# Reading a binder's grip on a phage tail assembly protein

A methionine on one helix of a phage tail assembly protein from Muribaculaceae lay where two helices of an 86-residue minibinder came to meet it. Its long, flexible, oily side chain is a good place to begin our tour of this site.

The target, possibly one domain of the full protein: MKQAKKNAPMLTISIGGKDLPCRVTMGAMVRFKRSAGYDISQLDSSNLEDLLVFIWCCVLSACNADGVEFDMDFETFADKLNADDVARFFQSMDSPGSDEKKTTPRST

The starting binder: SIEEFRYMARNHRALVRRIEREGLPKSVNLTGLAKQSLGELVDVTEEFIEENPEHAEEGERILREFQRMYRRMRRLYRRFKRELAQ

Backbone model:
Amino acid sequence: MKQAKKNAPMLTISIGGKDLPCRVTMGAMVRFKRSAGYDISQLDSSNLEDLLVFIWCCVLSACNADGVEFDMDFETFADKLNADDVARFFQSMDSPGSDEKKTTPRST
Amino acid sequence: SIEEFRYMARNHRALVRRIEREGLPKSVNLTGLAKQSLGELVDVTEEFIEENPEHAEEGERILREFQRMYRRMRRLYRRFKRELAQ
């Protein structure tokens, strides 16, 4: 018995006053390869530009899936994205539900 | 398509090996990213298998591989976060 199908952890990024969905998806990974010219397996966390490209791809993919208008090119996206937004992107990977793990049993 | 899942399995296998080789703490963000992408791949592979029973045997093998990599990255990520919190 596996858990019922559930949504990936959700993140919203505020760009130009709009709250946009951002999710790490298969579509984001495919978009990254097309945009960056190499597989995500080669992504170096010290390469800020390519990290921003990946975040942009996560927004593009999530917006496309949700039917949200988003037609910003990478350069414009990067100009509007600030360091706090990047930090929030990575923070979302700690605990999407915001719980410290004390209340979620390892169960089953 | 099944070919995209095969590609993603190879891709993430390479990523997981790189993370384990590079160590911490500079890999904590990349480990978190790998965990999230593998979690998504598990979900999408489960849906693919349900929708494409003719690929169920291979799909299940790929699913188990994503699940193993997910658990490795989740465990490593939790360890890294614990160590950084000290």
């Amino acid at each position: 018995m596996k858990q019922a199908k559930k949504n990936a952890p959700m993140l919203t990024i505020s760009i130009g006053g709009k709250d946009l969905p951002c999710r790490v998806t298969m579509g984001a990974m495919v978009r990254f390869k097309r945009s960056a010219g190499y597989d995500i397996s080669q992504l170096d966390s010290s390469n800020l530009e390519d990290l921003l490209v990946f975040i942009w791809c996560c927004v593009l993919s999530a917006c496309n899936a949700d039917g949200v208008e988003f037609d910003m090119d990478f350069e414009t996206f990067a100009d509007k994205l600030n360091a706090d937004d990047v930090a929030r992107f990575f923070q979302s990977m700690d605990s999407p539900g915001s719980d410290e793990k004390k209340t979620t049993p390892r169960s089953t | 398509s099944i070919e995209e899942f095969r590609y993603m399995a190879r891709n993430h296998r390479a990523l997981v090996r790189r993370i384990e080789r590079e160590g911490l703490p500079k890999s904590v963000n990349l480990t978190g990213l790998a965990k999230q992408s593998l979690g998504e791949l598990v979900d999408v592979t489960e849906e693919f298998i349900e929708e494409n029973p003719e690929h169920a045997e291979e799909g299940e093998r790929i699913l188990r591989e994503f699940q193993r990599m997910y658990r490795r990255m989740r465990r490593l990520y939790r360890r890294f976060k614990r160590e950084l919190a000290q």

That methionine was the target's M29. Nearby, the binder's first helix ran past the target's M26, D39 and S41, its second reached F54, F90 and M93, and its third met D94.

Every structure and every change in binding here came from computation, and none from measurement. Each design made replacements in the best binder so far, which I'll call the template, and was compared with it.

## Around the edges of the site

We begin with N11D+Y77S, which was expected to bind about as well as the template. On helix 1, N11 had rested against the target's D39. The aspartate put a like charge there but also hydrogen-bonded to the target's S41, perhaps in compensation. On helix 3, serine gave up the tyrosine's packing against target residues M93 and D94 while keeping a hydrogen bond to D94. The template stayed.

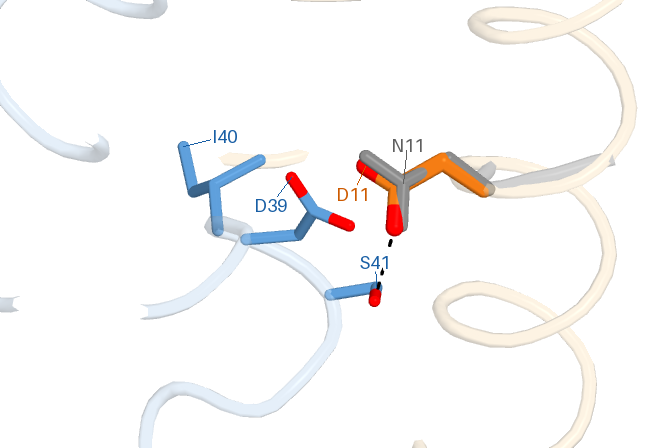
N11D beside target D39, I40 and S41, with the old binder laid onto the new pose; in close-ups the old side chain is gray, the new one orange and target residues blue. Dashes in these pictures mark polar contacts in a single prediction; the discussion ignores those that don't recur across predictions.

N29L+L41M was expected to be a weaker binder. Both positions lay on helix 2, where N29 had touched the target's F90 and L41 its M26 and M29. Greasy side chains sound reasonable for such neighbors, but the design could not be placed reliably, so its contacts offered no explanation.

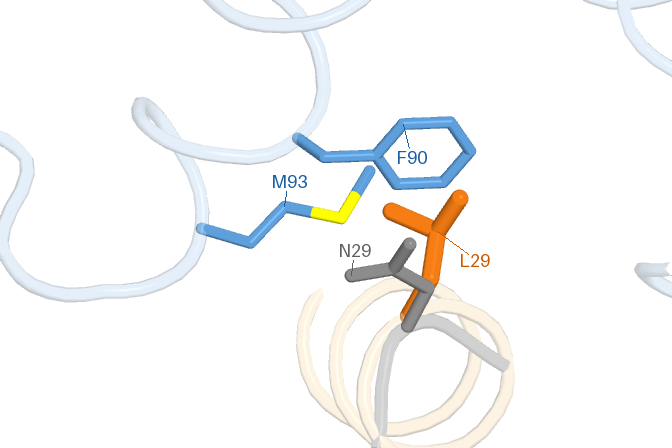
N29L near target F90 and M93, with the variant laid onto the earlier pose.

With F5E+N11D, the prediction was a much weaker binder. Helix 1's F5 had lain against the target's M26, and no dependable pose emerged for the variant. Since N11D had been tolerated in the opening design, I would suspect the glutamate, a charge beside an oily residue, though it was never tried alone.

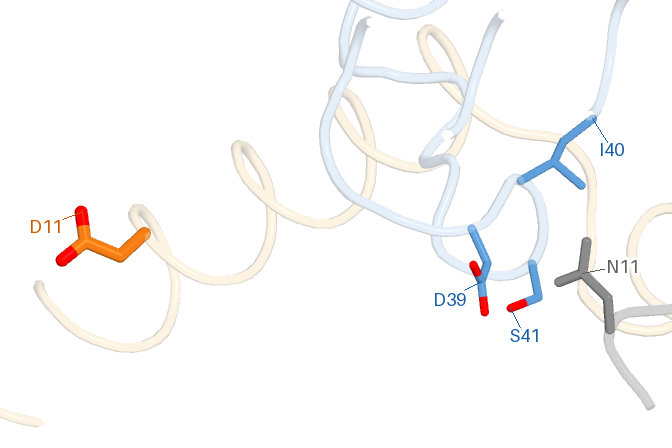
N11D near target D39, I40 and S41, with the variant laid onto the earlier pose.

R18M+E47W left predicted binding essentially unchanged. R18, on helix 1, had hydrogen-bonded to the target's backbone at S41 and L43. Methionine cannot make those bonds and leaned on the target's L43 and S45 instead, as the pose shifted. On helix 2, the new tryptophan only grazed the target's K2. Neither replacement was kept.

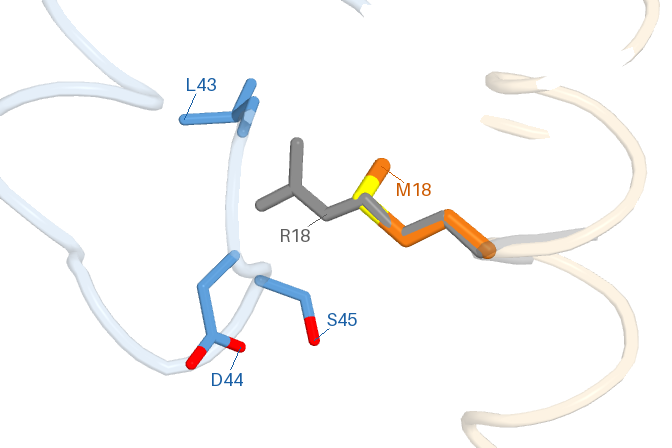
R18M beside target L43, D44 and S45, with the old binder laid onto the new pose.

E47D+R78E was also expected to match the template. One replacement shortened an acid on helix 2 and the other reversed a charge on helix 3. Neither position had a lasting target contact before or after, which probably explains the indifference.

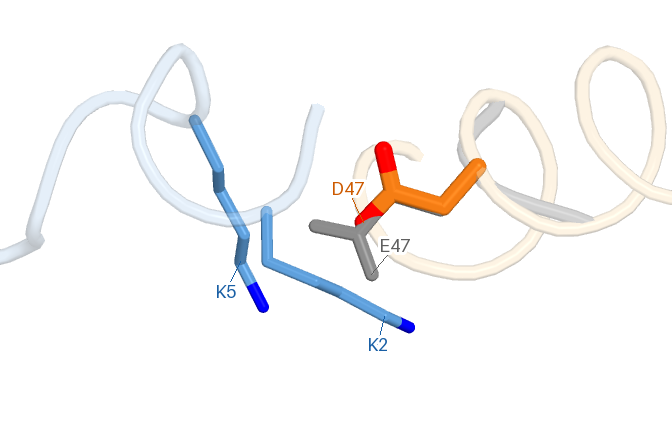
E47D with target K2 and K5, the old binder laid onto the new pose.

## The second helix and its neighbors

For K35Q+E40L, no real change in binding was expected. Both sat on helix 2. K35 had hydrogen-bonded to the backbone of the target's M93, which glutamine merely brushed. Leucine at 40 spread the glutamate's contact with target T25 to V24 and M26. A gain may have offset a loss, and the template stood.

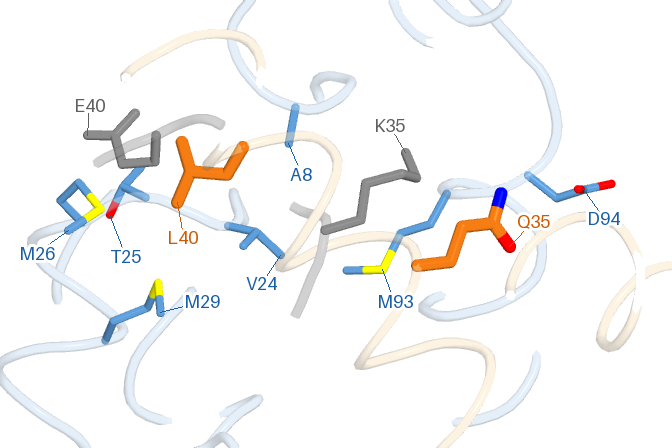
E40L and K35Q with target V24, T25, M26, M29, M93 and D94.

L15M+S37L was expected to be a much stronger binder, and it became the template. On helix 1, methionine lay against the target's S41 just as leucine had. On helix 2, however, the small, polar S37 had reached only the target's M29, whereas leucine nestled among V24, M29, I40 and F54. The binder's L33 also picked up target I40, and its V44 picked up M26, while some helix 1 contacts fell away.

Burying a leucine among nonpolar side chains shields them from water and fills space a serine leaves empty. That seems the likeliest source of the gain, although the two replacements were never separated.

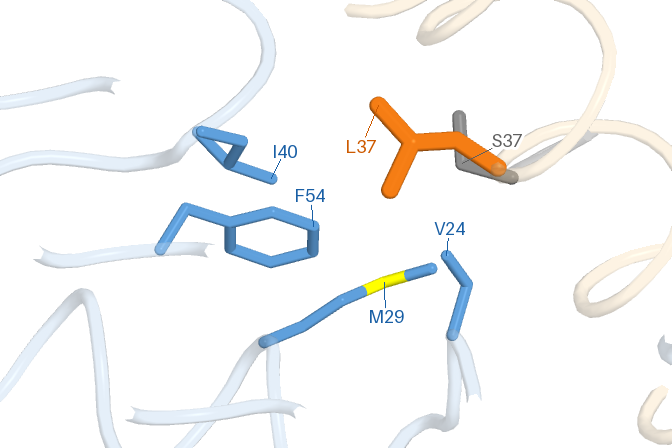
S37L among target V24, M29, I40 and F54.

From this new template, M15I+Q67L was expected to bind far more weakly. M15 had touched the target's S41, while Q67, on helix 3, had no steady partner. Isoleucine branches close to the backbone and might have fitted poorly, but without a trustworthy pose that remained a guess.

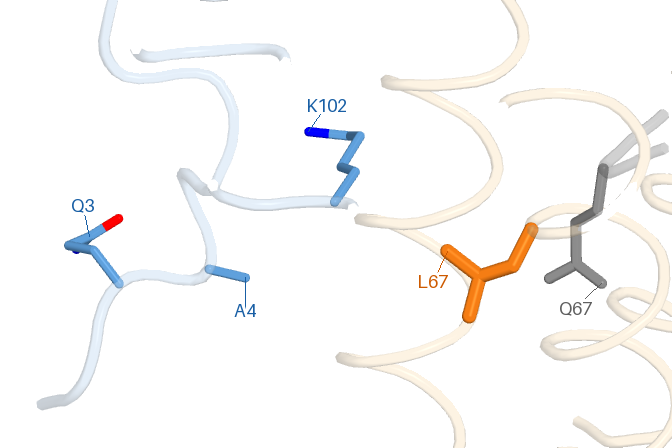
Q67L with target Q3, A4 and K102.

E22K+N29D likewise gave what was expected to be a much weaker binder. E22, on helix 1, had sat near the target's D44, a like charge, so lysine might seem an obvious remedy. But E22 had also hydrogen-bonded to target S45, and lysine found no steady contact. Aspartate at 29 stayed against the target's F90, placing a charge by an aromatic ring. The pose shifted, and the binder's Y7 and N11 lost their hydrogen bonds to target D39. Either replacement could have been responsible.

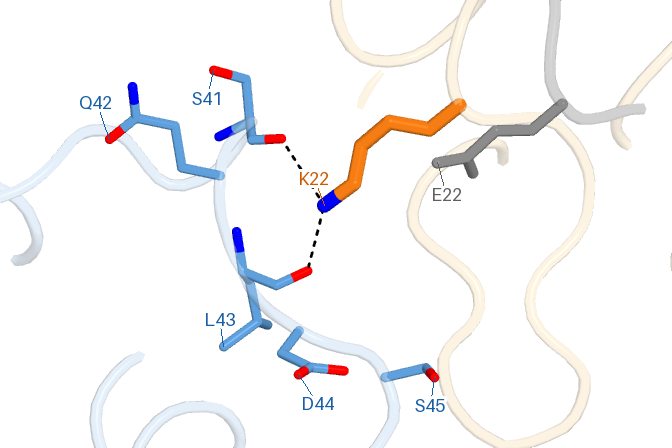
E22K beside the target stretch from S41 to S45.

After L37Y+E60K, the model again predicted far weaker binding. Tyrosine kept the leucine's contacts with target M29 and I40 but lost V24 and F54, and helix 1's hydrogen bonds to target D39 disappeared. Position 60, on helix 3, had no steady contact either way, which pointed toward a poor fit for the ring.

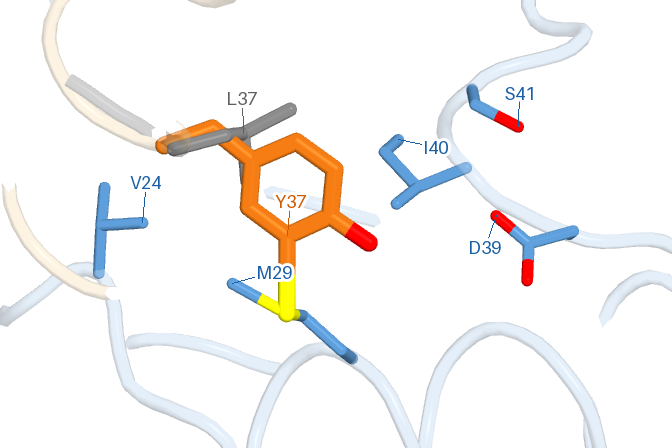
L37Y with target V24, M29, D39, I40 and S41, the old binder laid onto the new pose.

## Where the first and second helices met the target

H12P+L30F was expected to be a far weaker binder. H12 had rested on the target's S41, and L30, on helix 2, against its L43 and S45. Proline tends to break a helix, and phenylalanine needs more room than leucine. With no reliable pose, neither explanation could be singled out.

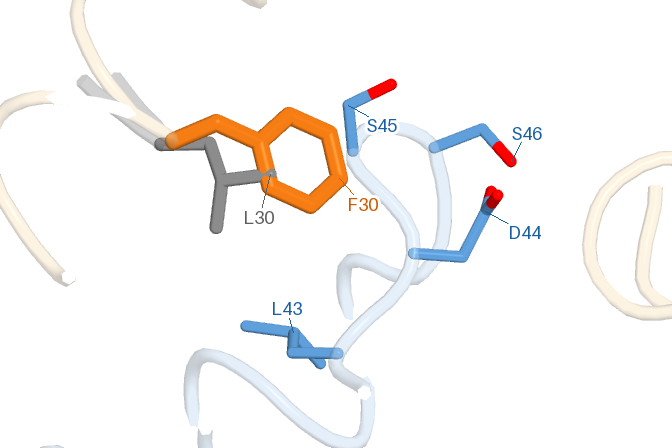
L30F near target L43, D44, S45 and S46, with the variant laid onto the earlier pose.

H12Y+Q36E was expected to be a stronger binder, so both replacements entered the template. Tyrosine lay on the target's S41, as histidine had, and glutamate on helix 2 kept the glutamine's contacts with target V24 and M93. The larger ring may have covered the surface better, but the contacts did not really account for the gain.

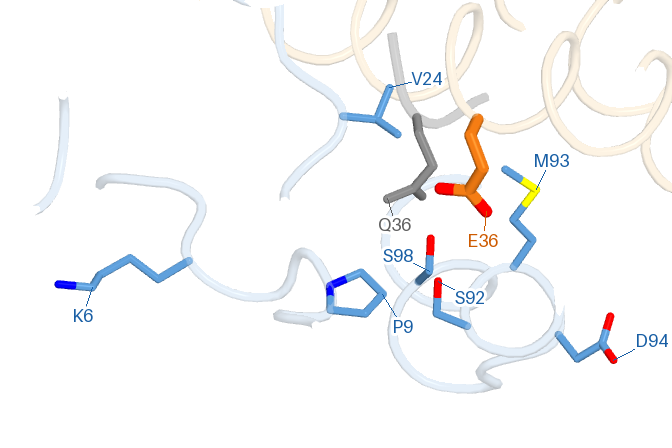
Q36E with target V24 and M93 and surrounding K6, P9, S92, D94 and S98.

M8Y+V42I made no appreciable difference to expected binding. On helix 1, tyrosine extended the methionine's contact with target M26 to M29, while position 42 on helix 2 still had no steady partner. Other contacts came and went, and the template remained.

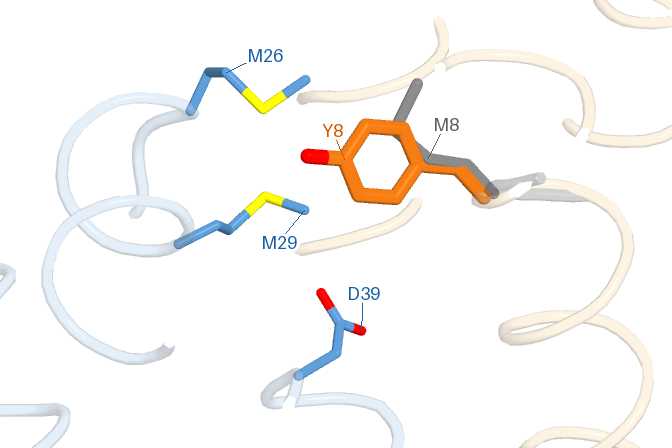
M8Y beside target M26, M29 and D39.

For Y12H+L37D, we got a prediction of much weaker binding, and no convincing pose. Histidine, beside the target's S41, simply restored what the previous template had carried. Suspicion therefore fell on aspartate, which would have brought a charge among the target's V24, M29, I40 and F54, at a steep cost in lost hydration.

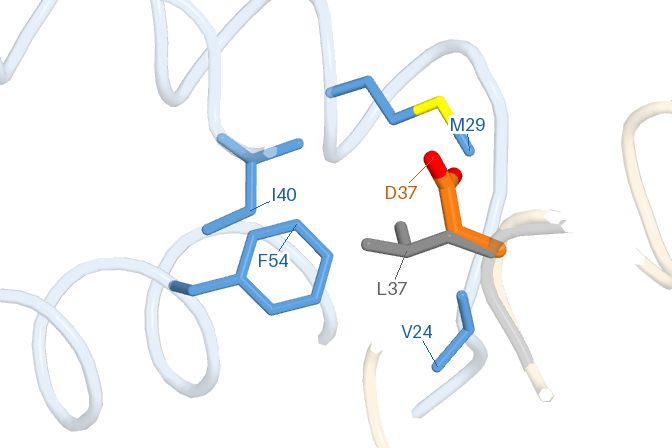
L37D among target V24, M29, I40 and F54, with the variant laid onto the earlier pose.

## Along the second and third helices

G39A+R74A was expected to be neither a stronger nor a weaker binder. On helix 2, alanine made firmer contact with the target's K102 than glycine had. On helix 3, R74 had only skimmed target D99 and T103, and alanine still skimmed D99. Apparently little was at stake, and neither was carried forward.

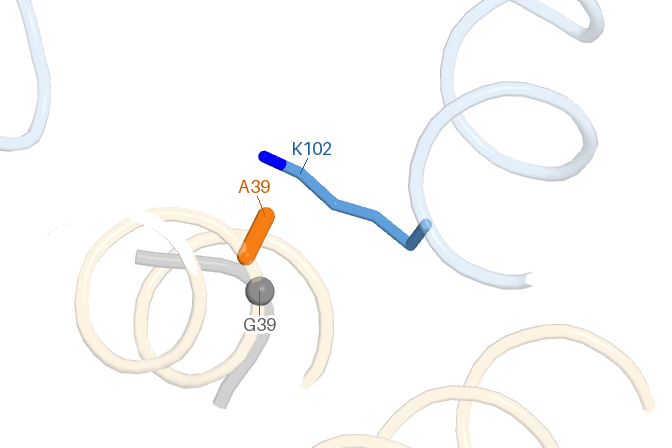
G39A next to target K102.

R18K+E40H, chemically modest in part, was expected to be a much weaker binder. Lysine kept the arginine's hydrogen bond to the target backbone at L43 but lost the one at S41. Histidine kept the glutamate's backbone bond at target M26 and added one at V24, yet lost contact with M29. Remember that methionine at 18 and leucine at 40 had each been tolerated on the starting template. These contacts therefore did not fully explain so large a drop.

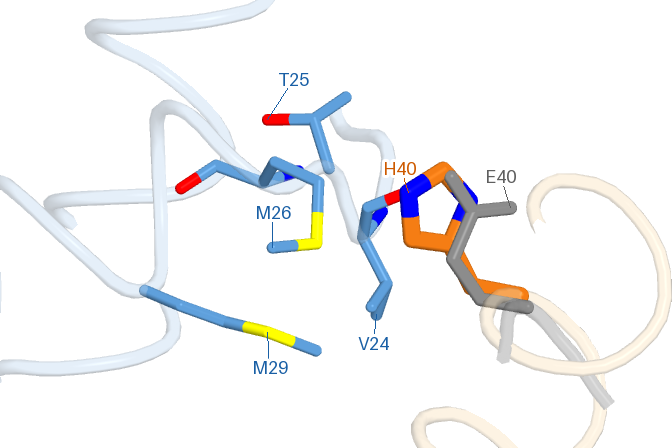
E40H beside target V24, T25, M26 and M29.

Expected binding held level with E46D+Y70F. The shortened acid on helix 2 just reached the target's R106. On helix 3, removing the tyrosine's hydroxyl cost a hydrogen bond to target D99, but phenylalanine lay against D99, K102 and T103. That bond seemed dispensable, and the template was unchanged.

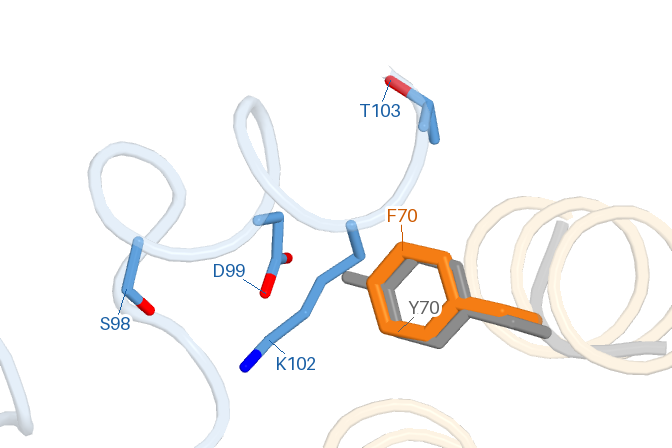
Y70F with target S98, D99, K102 and T103.

L37Y+E50D was expected to bind much more weakly than the template. Position 50, on helix 2, had no steady contact before or after. This time tyrosine kept all of the leucine's partners, reached the target's T25 and M26, and hydrogen-bonded to its backbone. Meanwhile the binder's E40 lost its hold on target T25, M26 and M29. The ring may have crowded its neighbor out. Both designs with tyrosine here fared badly, however much it touched.

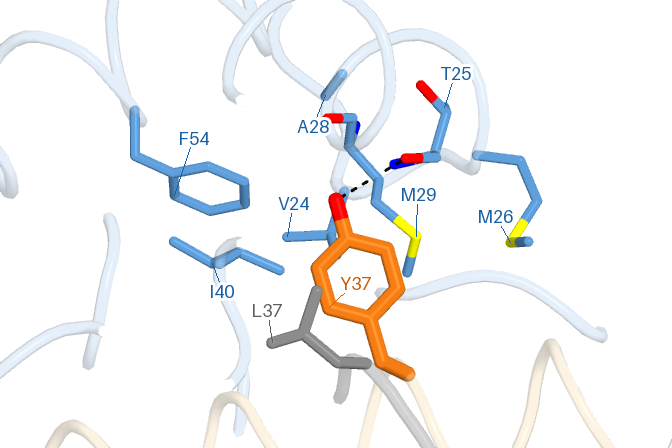
L37Y among target V24, T25, M26, A28, M29, I40 and F54.

## The interface as a whole

The best design was the one that added H12Y+Q36E to L15M+S37L. It had a confidently modelled interface and was expected to be a much stronger binder than the start.

Its sequence: SIEEFRYMARNYRAMVRRIEREGLPKSVNLTGLAKELLGELVDVTEEFIEENPEHAEEGERILREFQRMYRRMRRLYRRFKRELAQ

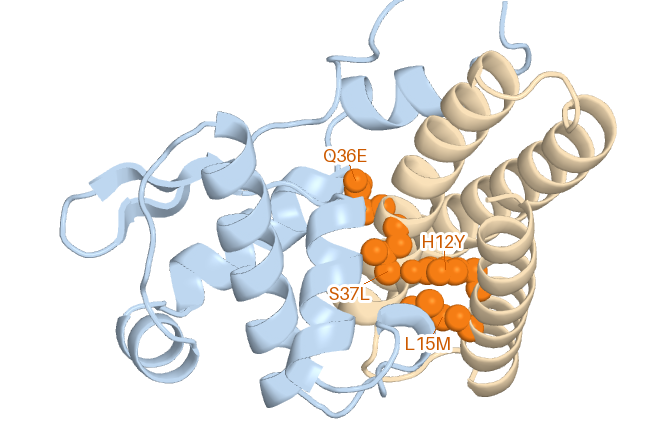
The whole final complex, with the target pale blue, the binder pale orange and side chains that differ from the start as orange spheres.

So what did this target want? Above all, the predictions favored a medium-sized nonpolar side chain at binder position 37, where leucine met the target's V24, M29, I40 and F54. Around it, the binder's L30, L33, L41 and V44 extended the oily surface. On helix 1, the favored design laid Y12 and M15 over the target's S41.

At the rim it used polar side chains: the binder's R18 and E40 bonded to target backbone, K35 and R78 paired with target D99, K81 with D94, and D43 with K102. Not every rim contact appeared essential.

The predictions argued against a charge or a bulky ring at 37, a proline within helix 1, and reversing the charge at 22 merely because an acid lay nearby. Because replacements came in pairs, each warning is an inference, and the best supported was to keep position 37 snug and nonpolar.